# Fitting a minibinder to the helices of a ubiquinol-cytochrome C chaperone

The target, a ubiquinol-cytochrome C chaperone from Ponticaulis (possibly one domain of it): MMFLSRLFSQKSGPKSVAARLFDQLNRQSRQIELFAEGRVPDTFEGRFEAVTLHAAILMRRLKLAGPSGARVAQKLFENIFSNFDYAFREAGVGDLIVGKKMRKLAEGFYGRIRAYESAFEGEGSIAEVISRNLMVDASAEDLQAATHYTEAAVAALDAQSEDSLFAGELDWPAATEFFFG

The starting binder, 63 residues long: MSDDDEKKYEKLEKKLEKLDEEAKKIKKDDDDEDDEDKPEKIRKIYKTMIKAIAIFFALLFLN

In silico complex, binder last:
């Protein structure tokens, strides 16, 4: 009896939480509605942009959780960049070239995260960041849908408790609620 | 982006460049071609690069 009680009361560590959040981020970033014609290109570059958008949203929420959020964020970034490294190796990129590509991705990631953060704080337009990076050829309707999806995701994560966050169990909006084509 | 954050990113980039050059040196060293640990040494360098990137982004959003 006491053994089972201790099992149910244990909290997950930062690595385990980050792994679960990373799985959710990947699922959100791969929603098929994002990649329909004229939206996110179904390329490595498009997938990078989709991951980066969702990373920006999640990192904003983790920042609000203070130092405990930063510990989870560090493990989350390790997972994100390890996944990019794996994707390069799967595509046949040689060891001597992967380092240069990883440096370039980190630079691009930095620029995007900063742009999304500024837009989330009202220092810029979410639609404008999306149109420059995620959906460069989108119709006005698709750009509006992506913007509303992003706003809903930011709001949804803001509304969820730190307990849900540190359990690695966040509810994200579904792209089907925003994209009707 | 603040001037301080930009300077921190420049320091990160210099560190990553040095790590990348170190991996290239290990790969190109013909005297070490029979070194069974060579692939592990290169992989450790890239793991260090990933950790440095992750720490930078975690610290950026902490402040």
């Amino acid at each position: 009896m006491m053994f089972l009680s201790r099992l149910f009361s244990q909290k997950s560590g930062p690595k385990s939480v980050a792994a679960r959040l990373f799985d959710q981020l990947n699922r959100q970033s791969r929603q098929i509605e994002l990649f329909a014609e004229g939206r996110v290109p179904d390329t490595f570059e498009g997938r990078f942009e989709a991951v980066t958008l969702h990373a920006a949203i999640l990192m904003r929420r983790l920042k609000l959780a203070g130092p405990s959020g930063a510990r989870v964020a560090q493990k989350l970034f390790e997972n994100i960049f390890s996944n990019f490294d794996y994707a390069f190796r799967e595509a046949g990129v040689g060891d001597l070239i992967v380092g240069k590509k990883m440096r370039k991705l980190a630079e691009g990631f930095y620029g995007r995260i900063r742009a999304y953060e500024s837009a989330f704080e009202g220092e810029g337009s979410i639609a404008e960041v999306i149109s420059r990076n995620l959906m460069v050829d989108a119709s006005a309707e698709d750009l509006q849908a992506a913007t509303h999806y992003t706003e809903a995701a930011v709001a949804a994560l803001d509304a969820q408790s730190e307990d849900s966050l540190f359990a690695g169990e966040l509810d994200w909006p579904a792209a089907t609620e925003f994209f009707f084509g | 982006m603040s001037d301080d954050d930009e300077k921190k990113y420049e320091k990160l980039e210099k560190k990553l460049e040095k790590l990348d050059e170190e991996a290239k040196k290990i790969k190109k060293d013909d005297d070490d071609e029979d070194d069974e640990d060579k692939p592990e040494k290169i992989r450790k360098i890239y793991k260090t690069m990933i950790k440095a990137i992750a720490i930078f982004f975690a610290l950026l959003f902490l402040n």

The site was a helical surface of the target, with aromatic Phe77, Phe81, Phe109 and Tyr110 among charged residues such as Asp95, Arg103, Glu107 and Arg114. The binder's helix 1 ran from near target Arg114 to Leu96, while its largely hydrophobic helix 2 stretched from target Asp95 across the aromatics to Met59 and Lys63.

Every structure and outcome here came from computation, with nothing measured in an assay. Each step applied replacements to the current lead, initially the starting binder.

## Along the two binder helices

Step 1 combined p.Asp20Tyr and p.Phe56Leu. Judged against the current lead, the variant's predicted hold on the target was far looser. Binder Asp20 had formed a salt bridge with target Arg103 beside Gly99, and binder Phe56 had rested on target Tyr110. The variant could not be placed reliably, leaving its contacts unknown and the two effects inseparable.

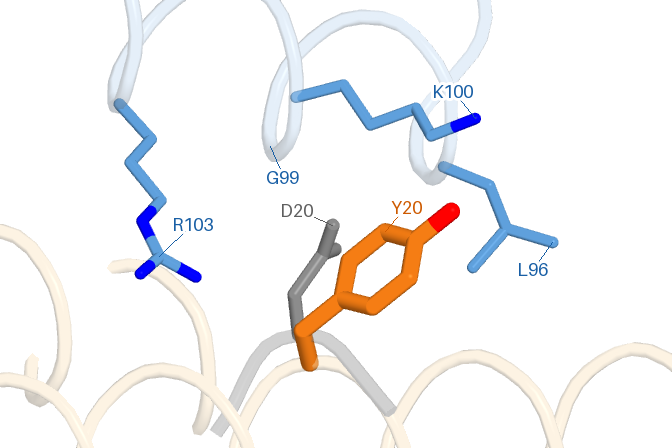
Binder p.Asp20Tyr near target Gly99 and Arg103, with the old side chain gray, the new one orange and target residues blue. Throughout, dashed lines are the polar contacts of just the one model drawn; the text goes by what most predictions agree on, which may be fewer bonds.

Step 2 paired p.Ala58Arg with p.Phe61Tyr. The predicted effect on binding was a reduction. Binder Arg58 reached target Ala70 and Arg71 and hydrogen-bonded to Gln74, which the alanine had simply touched. Binder Tyr61 kept target Met59 and Lys63 but lost Ile113. A hydroxyl in greasy surroundings, or one arginine beside another, may have outweighed the new bond.

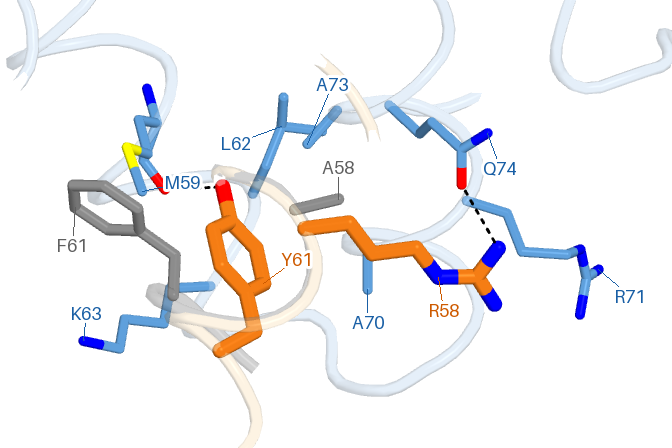
Binder p.Phe61Tyr and p.Ala58Arg with target Met59, Lys63, Arg71 and Gln74.

Step 3 brought p.Leu16Tyr and p.Phe61Trp. Basically, they pushed predicted binding sharply downward. Binder position 16 traded target Arg103 for Gly99. Binder Trp61 left target Ile113, gaining Ala73, Phe77 and hydrogen bonds to Lys63 and Glu117, while binder Tyr9 slipped off target Tyr110. The larger rings may have displaced the binder despite adding contacts.

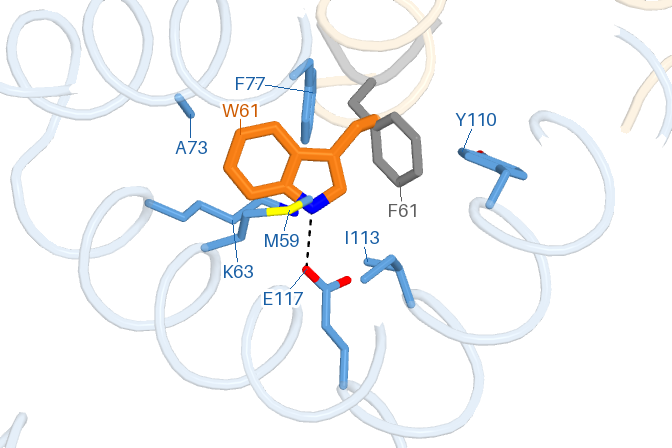
Binder p.Phe61Trp near target Met59, Lys63, Phe77 and Glu117, with the old binder laid onto the new pose.

## Around the target's aromatic patch

Step 4 introduced p.Ile53Phe, p.Phe57Met and p.Asn63Glu. This variant was expected to bind much more weakly than the current lead. Binder Phe53 added target Met102 and Arg103 to the isoleucine's partners, Phe81 and Ala106. Binder Met57 kept all four aromatic neighbors, and binder position 63 had no lasting contact either way. Helix 1 lost several interactions, perhaps because a bulkier position 53 shifted the fit.

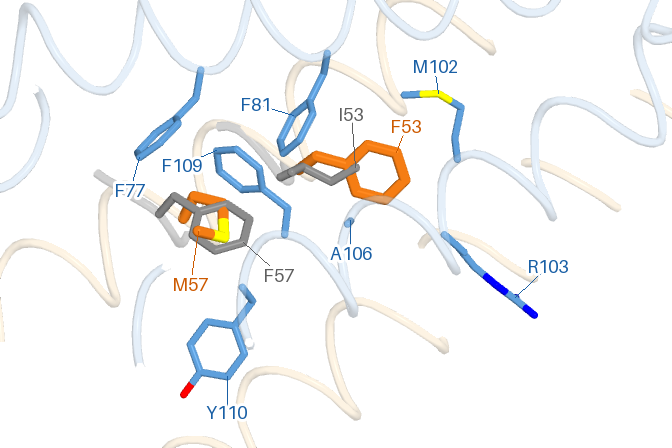
Binder p.Phe57Met and p.Ile53Phe among target Phe77, Phe81, Ala106 and Tyr110.

Step 5 tried p.Tyr9Phe. With it, the modelled complex stayed about as strong as before. Removing this helix 1 hydroxyl cost a hydrogen bond to the backbone of target Glu107, but the ring still lay against Glu107 and Tyr110 and added Ala106. The hydroxyl seemed dispensable, though the lead kept its tyrosine.

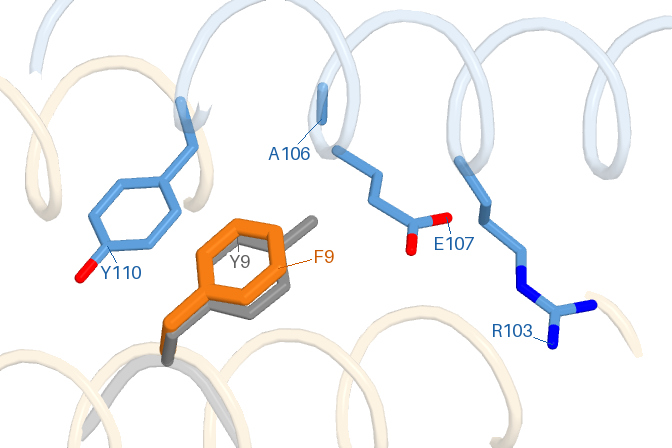
Binder p.Tyr9Phe beside target Ala106, Glu107 and Tyr110.

Step 6 was p.Ile50Val: no real change in predicted binding. The shorter helix 2 side chain held on to target Phe81 and exchanged Glu78 for Asp85 and Met102. Either branched hydrophobic residue apparently covered this edge of the patch, and isoleucine stayed.

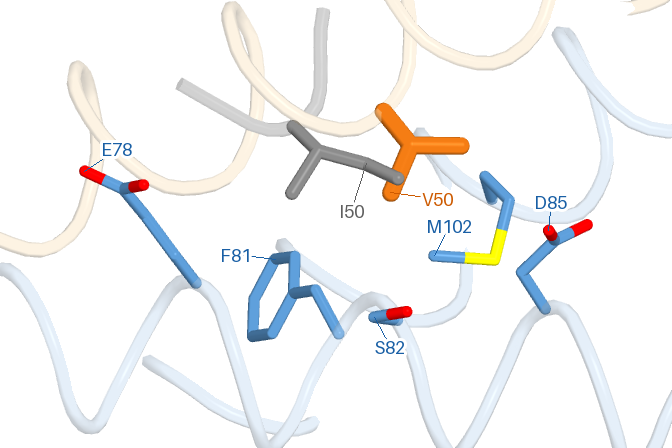
Binder p.Ile50Val with target Glu78, Phe81, Asp85 and Met102.

Step 7 tested p.Phe57Met alone. The variant's predicted grip was looser than the current lead's. Methionine touched target Phe77, Phe81, Phe109 and Tyr110, as phenylalanine had, plus Ala106. Having the same neighbors was not enough, probably because a flexible chain fills an aromatic pocket less well than a flat, rigid ring. This replacement may also explain part of step 4.

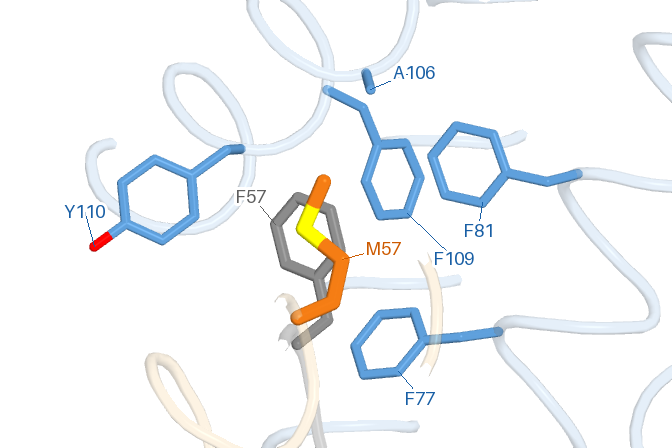
Binder p.Phe57Met among target Phe77, Phe81, Phe109 and Tyr110.

## From target Asp95 across to Arg114

Step 8 made p.Tyr46Leu. Its computed effect on binding was an improvement. On helix 2, binder Tyr46 had touched target Gly99 and hydrogen-bonded to the backbone of Asp95; leucine instead nestled against Asp95 and Val98. Elsewhere, binder Ile42 reached target Asp95, and binder Glu6 paired with target Arg114. A compact hydrophobic side chain may have let the helices seat better. This variant became the current lead.

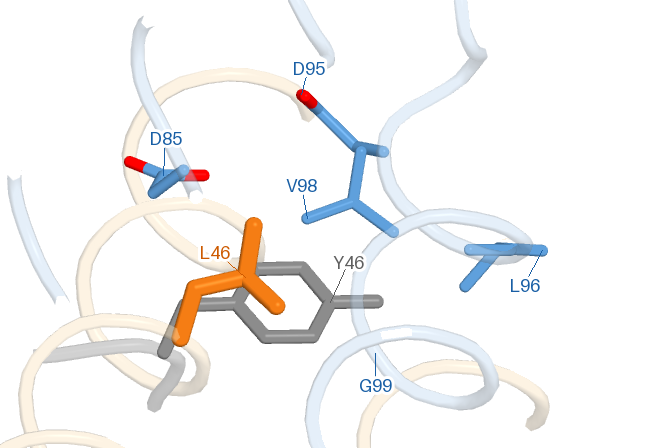
Binder p.Tyr46Leu beside target Asp95, Val98 and Gly99.

Step 9 joined p.Glu13Tyr, p.Leu16Glu and p.Ile53Met. Together they drove predicted binding steeply downward. Binder position 13 lost its salt bridge to target Arg103 and found no stable partner, while binder Glu16 only grazed the arginine that leucine had covered. Binder Met53 moved from target Phe81 and Ala106 to Phe77, Met102 and Tyr110. The binder's N-terminal end also left target Arg114, suggesting a broad rearrangement with no identifiable single cause.

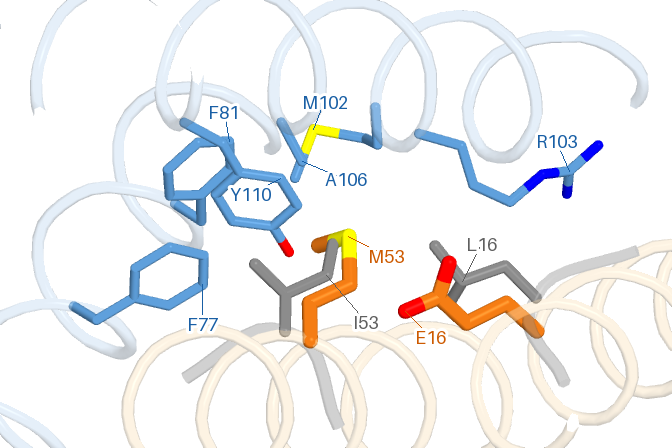
Binder p.Ile53Met and p.Leu16Glu near target Phe81, Met102, Arg103 and Ala106.

Step 10 used p.Phe57Arg. The variant was expected to bind far more weakly than the current lead. Binder Phe57 had sat among the target's four aromatics, and with arginine no trustworthy arrangement emerged. Burying a charge among those rings was probably too costly.

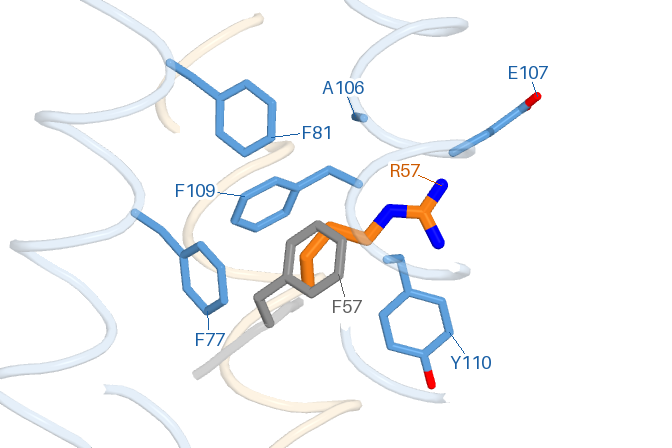
Binder p.Phe57Arg with target Phe77, Phe81, Phe109 and Tyr110.

Step 11 turned to p.Glu6Gln. The predicted strength of the complex remained about the same. Early in helix 1, binder Glu6 had a hydrogen bond to target Tyr110 and a salt bridge to Arg114, whereas neutral glutamine merely brushed both. These peripheral bonds seemed to add little, perhaps because water competes for them. The lead retained glutamate.

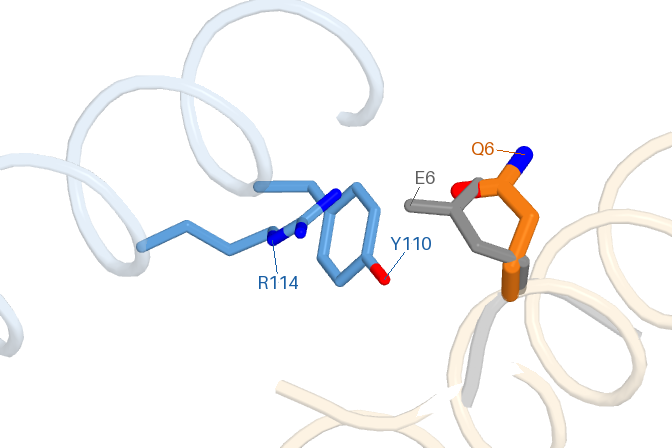
Binder p.Glu6Gln near target Tyr110 and Arg114.

Step 12 grouped p.Leu46Lys, p.Met49Ile and p.Phe57Ala: a much worse binder, by prediction. Binder Lys46 gained salt bridges to target Asp85 and Asp95 but approached the similarly charged Arg89. Binder Ile49 kept target Gly99 and lost Arg103. Of its four aromatic partners, binder position 57 retained only target Phe77. An emptied pocket would fit the other results at 57, although all three replacements could have contributed.

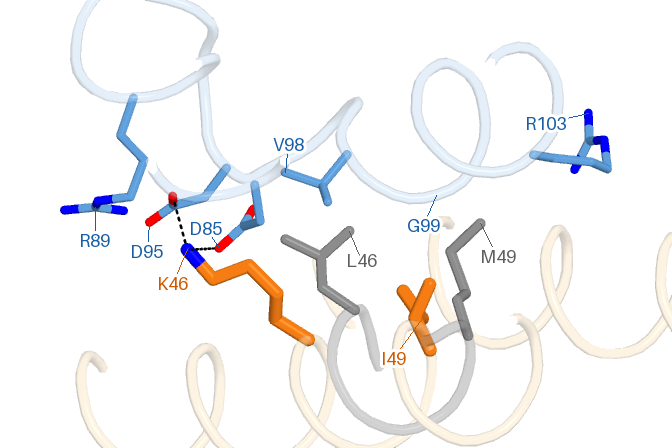
Binder p.Leu46Lys and p.Met49Ile with target Asp85, Arg89, Asp95 and Gly99.

## Helix 1 and the far end of helix 2

Step 13 combined p.Glu13Leu, p.Lys24Gln and p.Leu62Val. Against the current lead, the variant's modelled hold was firmer. Binder position 13 gave up its salt bridge with target Arg103 to lean on Glu107, whose carbon stem offers some nonpolar surface. Binder Gln24 settled on target Leu96, which lysine had only skimmed, and binder Val62 lost a faint touch on target Ala70.

Meanwhile, binder Asp20 switched its salt bridge from target Arg103 to Lys100, and binder Arg43 paired with target Asp85. Closer packing along helix 1 may have helped, but no replacement was isolated. All three were carried forward.

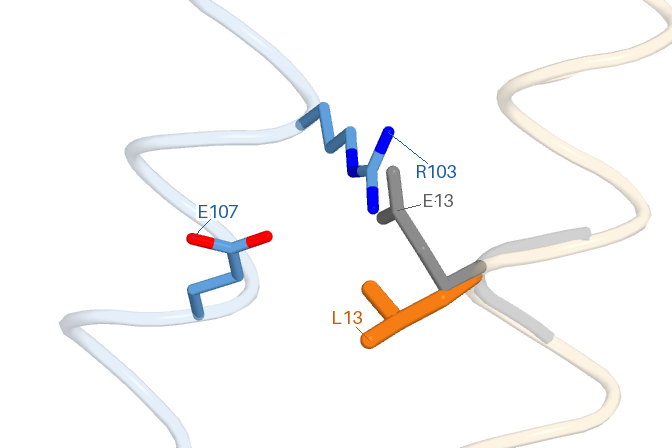
Binder p.Glu13Leu beside target Arg103 and Glu107.

Step 14 tried p.Asp5Ile. The predicted effect on binding was neutral. Binder Asp5 had hardly reached target Tyr110, and isoleucine only grazed Tyr110 and Arg114. The position was probably too distant to bury useful surface, and the lead was unchanged.

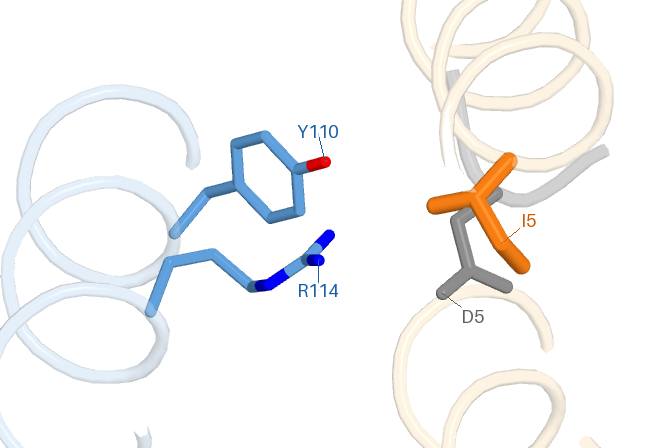
Binder p.Asp5Ile near target Tyr110 and Arg114.

Step 15 brought p.Leu16Asp, p.Asp20His and p.Ala54Leu. They sent predicted binding a long way down. Binder Leu16 had lain on target Arg103, binder Asp20 had paired with target Lys100, and binder Ala54 had tucked against target Gln74, Phe77 and Glu78. No dependable model of the new complex emerged. Crowding at 54 and lost packing at 16 were plausible but unconfirmed causes.

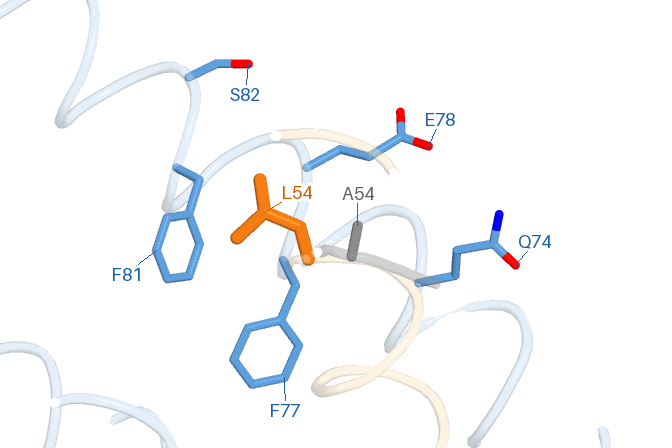
Binder p.Ala54Leu near target Gln74, Phe77 and Glu78, with the variant laid onto the earlier design's pose.

Step 16 paired p.Asp20Ile with p.Phe61Leu. This variant was predicted to bind more strongly than the current lead. Binder Ile20 exchanged the salt bridge to target Lys100 for packing against Gly99, Lys100 and Arg103; long basic side chains have greasy stems that isoleucine can cover. Binder Leu61 kept the phenylalanine's contacts with target Met59, Leu62, Lys63, Ala70 and Ala73, dropping only Gly69. Either replacement, or both, could have supplied the gain, and both entered the lead.

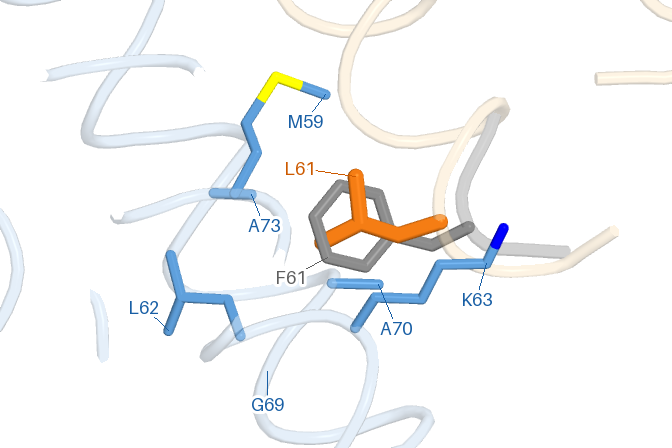
Binder p.Phe61Leu among target Met59, Leu62, Lys63, Ala70 and Ala73.

## The binder's loops and the rim of the site

Step 17 introduced p.Asp32Gly and p.Ile55Lys. The complex was predicted to hold together much as before. Binder position 32, in the loop between the helices, had no regular target partner in either form. On helix 2, Lys55 largely lost the isoleucine's contact with target Gln74, suggesting that this contact mattered little. Neither replacement was kept.

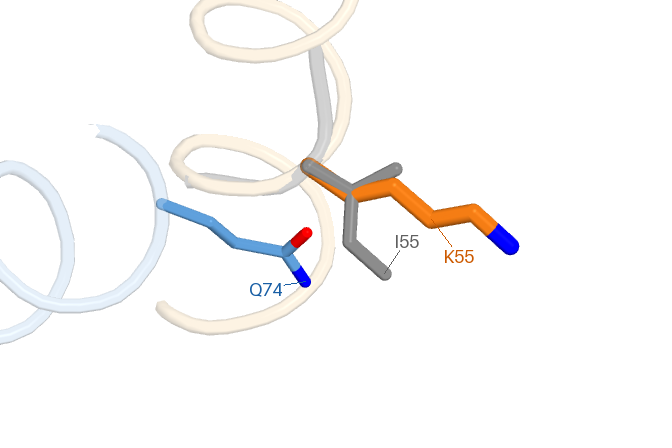
Binder p.Ile55Lys beside target Gln74.

Step 18 was p.Ser2Asp with p.Asp5Ile: essentially unchanged predicted binding. Binder Asp2 formed a salt bridge with target Arg114 where serine had no steady partner, and binder Ile5 again just brushed target Tyr110 and Arg114. As in step 11, charge pairing at this rim seemed to count for little. The lead stood.

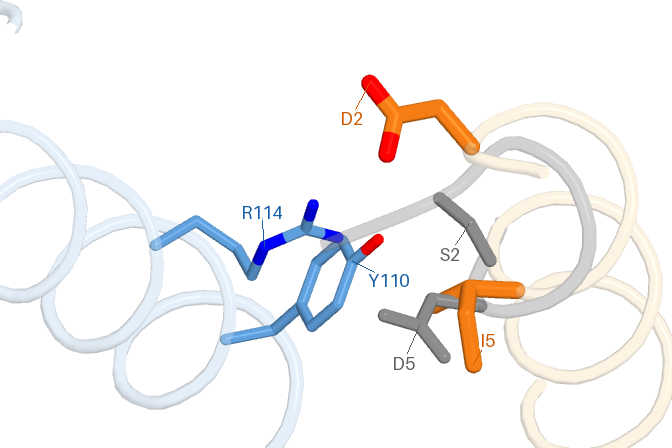
Binder p.Asp5Ile and p.Ser2Asp near target Tyr110 and Arg114.

## What this target wants from a binder

The best design came from step 16 and carried p.Glu13Leu, p.Asp20Ile, p.Lys24Gln, p.Tyr46Leu, p.Phe61Leu and p.Leu62Val. Its interface was modelled with confidence, and its predicted binding far exceeded that of the start.

Its sequence: MSDDDEKKYEKLLKKLEKLIEEAQKIKKDDDDEDDEDKPEKIRKILKTMIKAIAIFFALLLVN

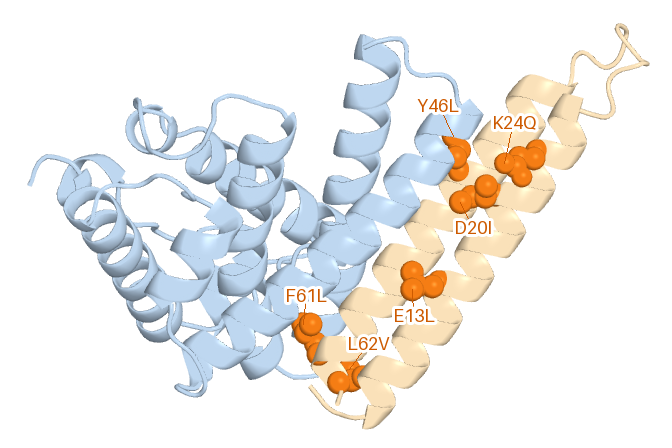
The whole final complex, with the target pale blue, the binder pale orange and side chains that differ from the start as orange spheres.

The predictions favored a hydrophobic helix 2 anchored by phenylalanine at binder position 57, among target Phe77, Phe81, Phe109 and Tyr110. They also favored leucine over tyrosine at binder position 46, against target Asp95 and Val98. Both preferences rested on single replacements. Binder position 50 accepted isoleucine or valine, and position 9 tyrosine or phenylalanine.

Grouped replacements gave less certain guidance. They favored aliphatic side chains at binder positions 13, 16 and 20, lying along target Glu107, Arg103 and Lys100, and leucine at binder position 61, near target Met59 and Ala73. They also supported keeping binder Ile53 and a small Ala54 beside the aromatic patch.

Above all, the predictions argued against a charged or flexible side chain at binder position 57 and, more tentatively, against polar rings at 20 or 61 and acidic residues at 16. Salt bridges to target Arg114 made little predicted difference. Overall, the models favored close-fitting nonpolar side chains over extra bulk or added charge pairs.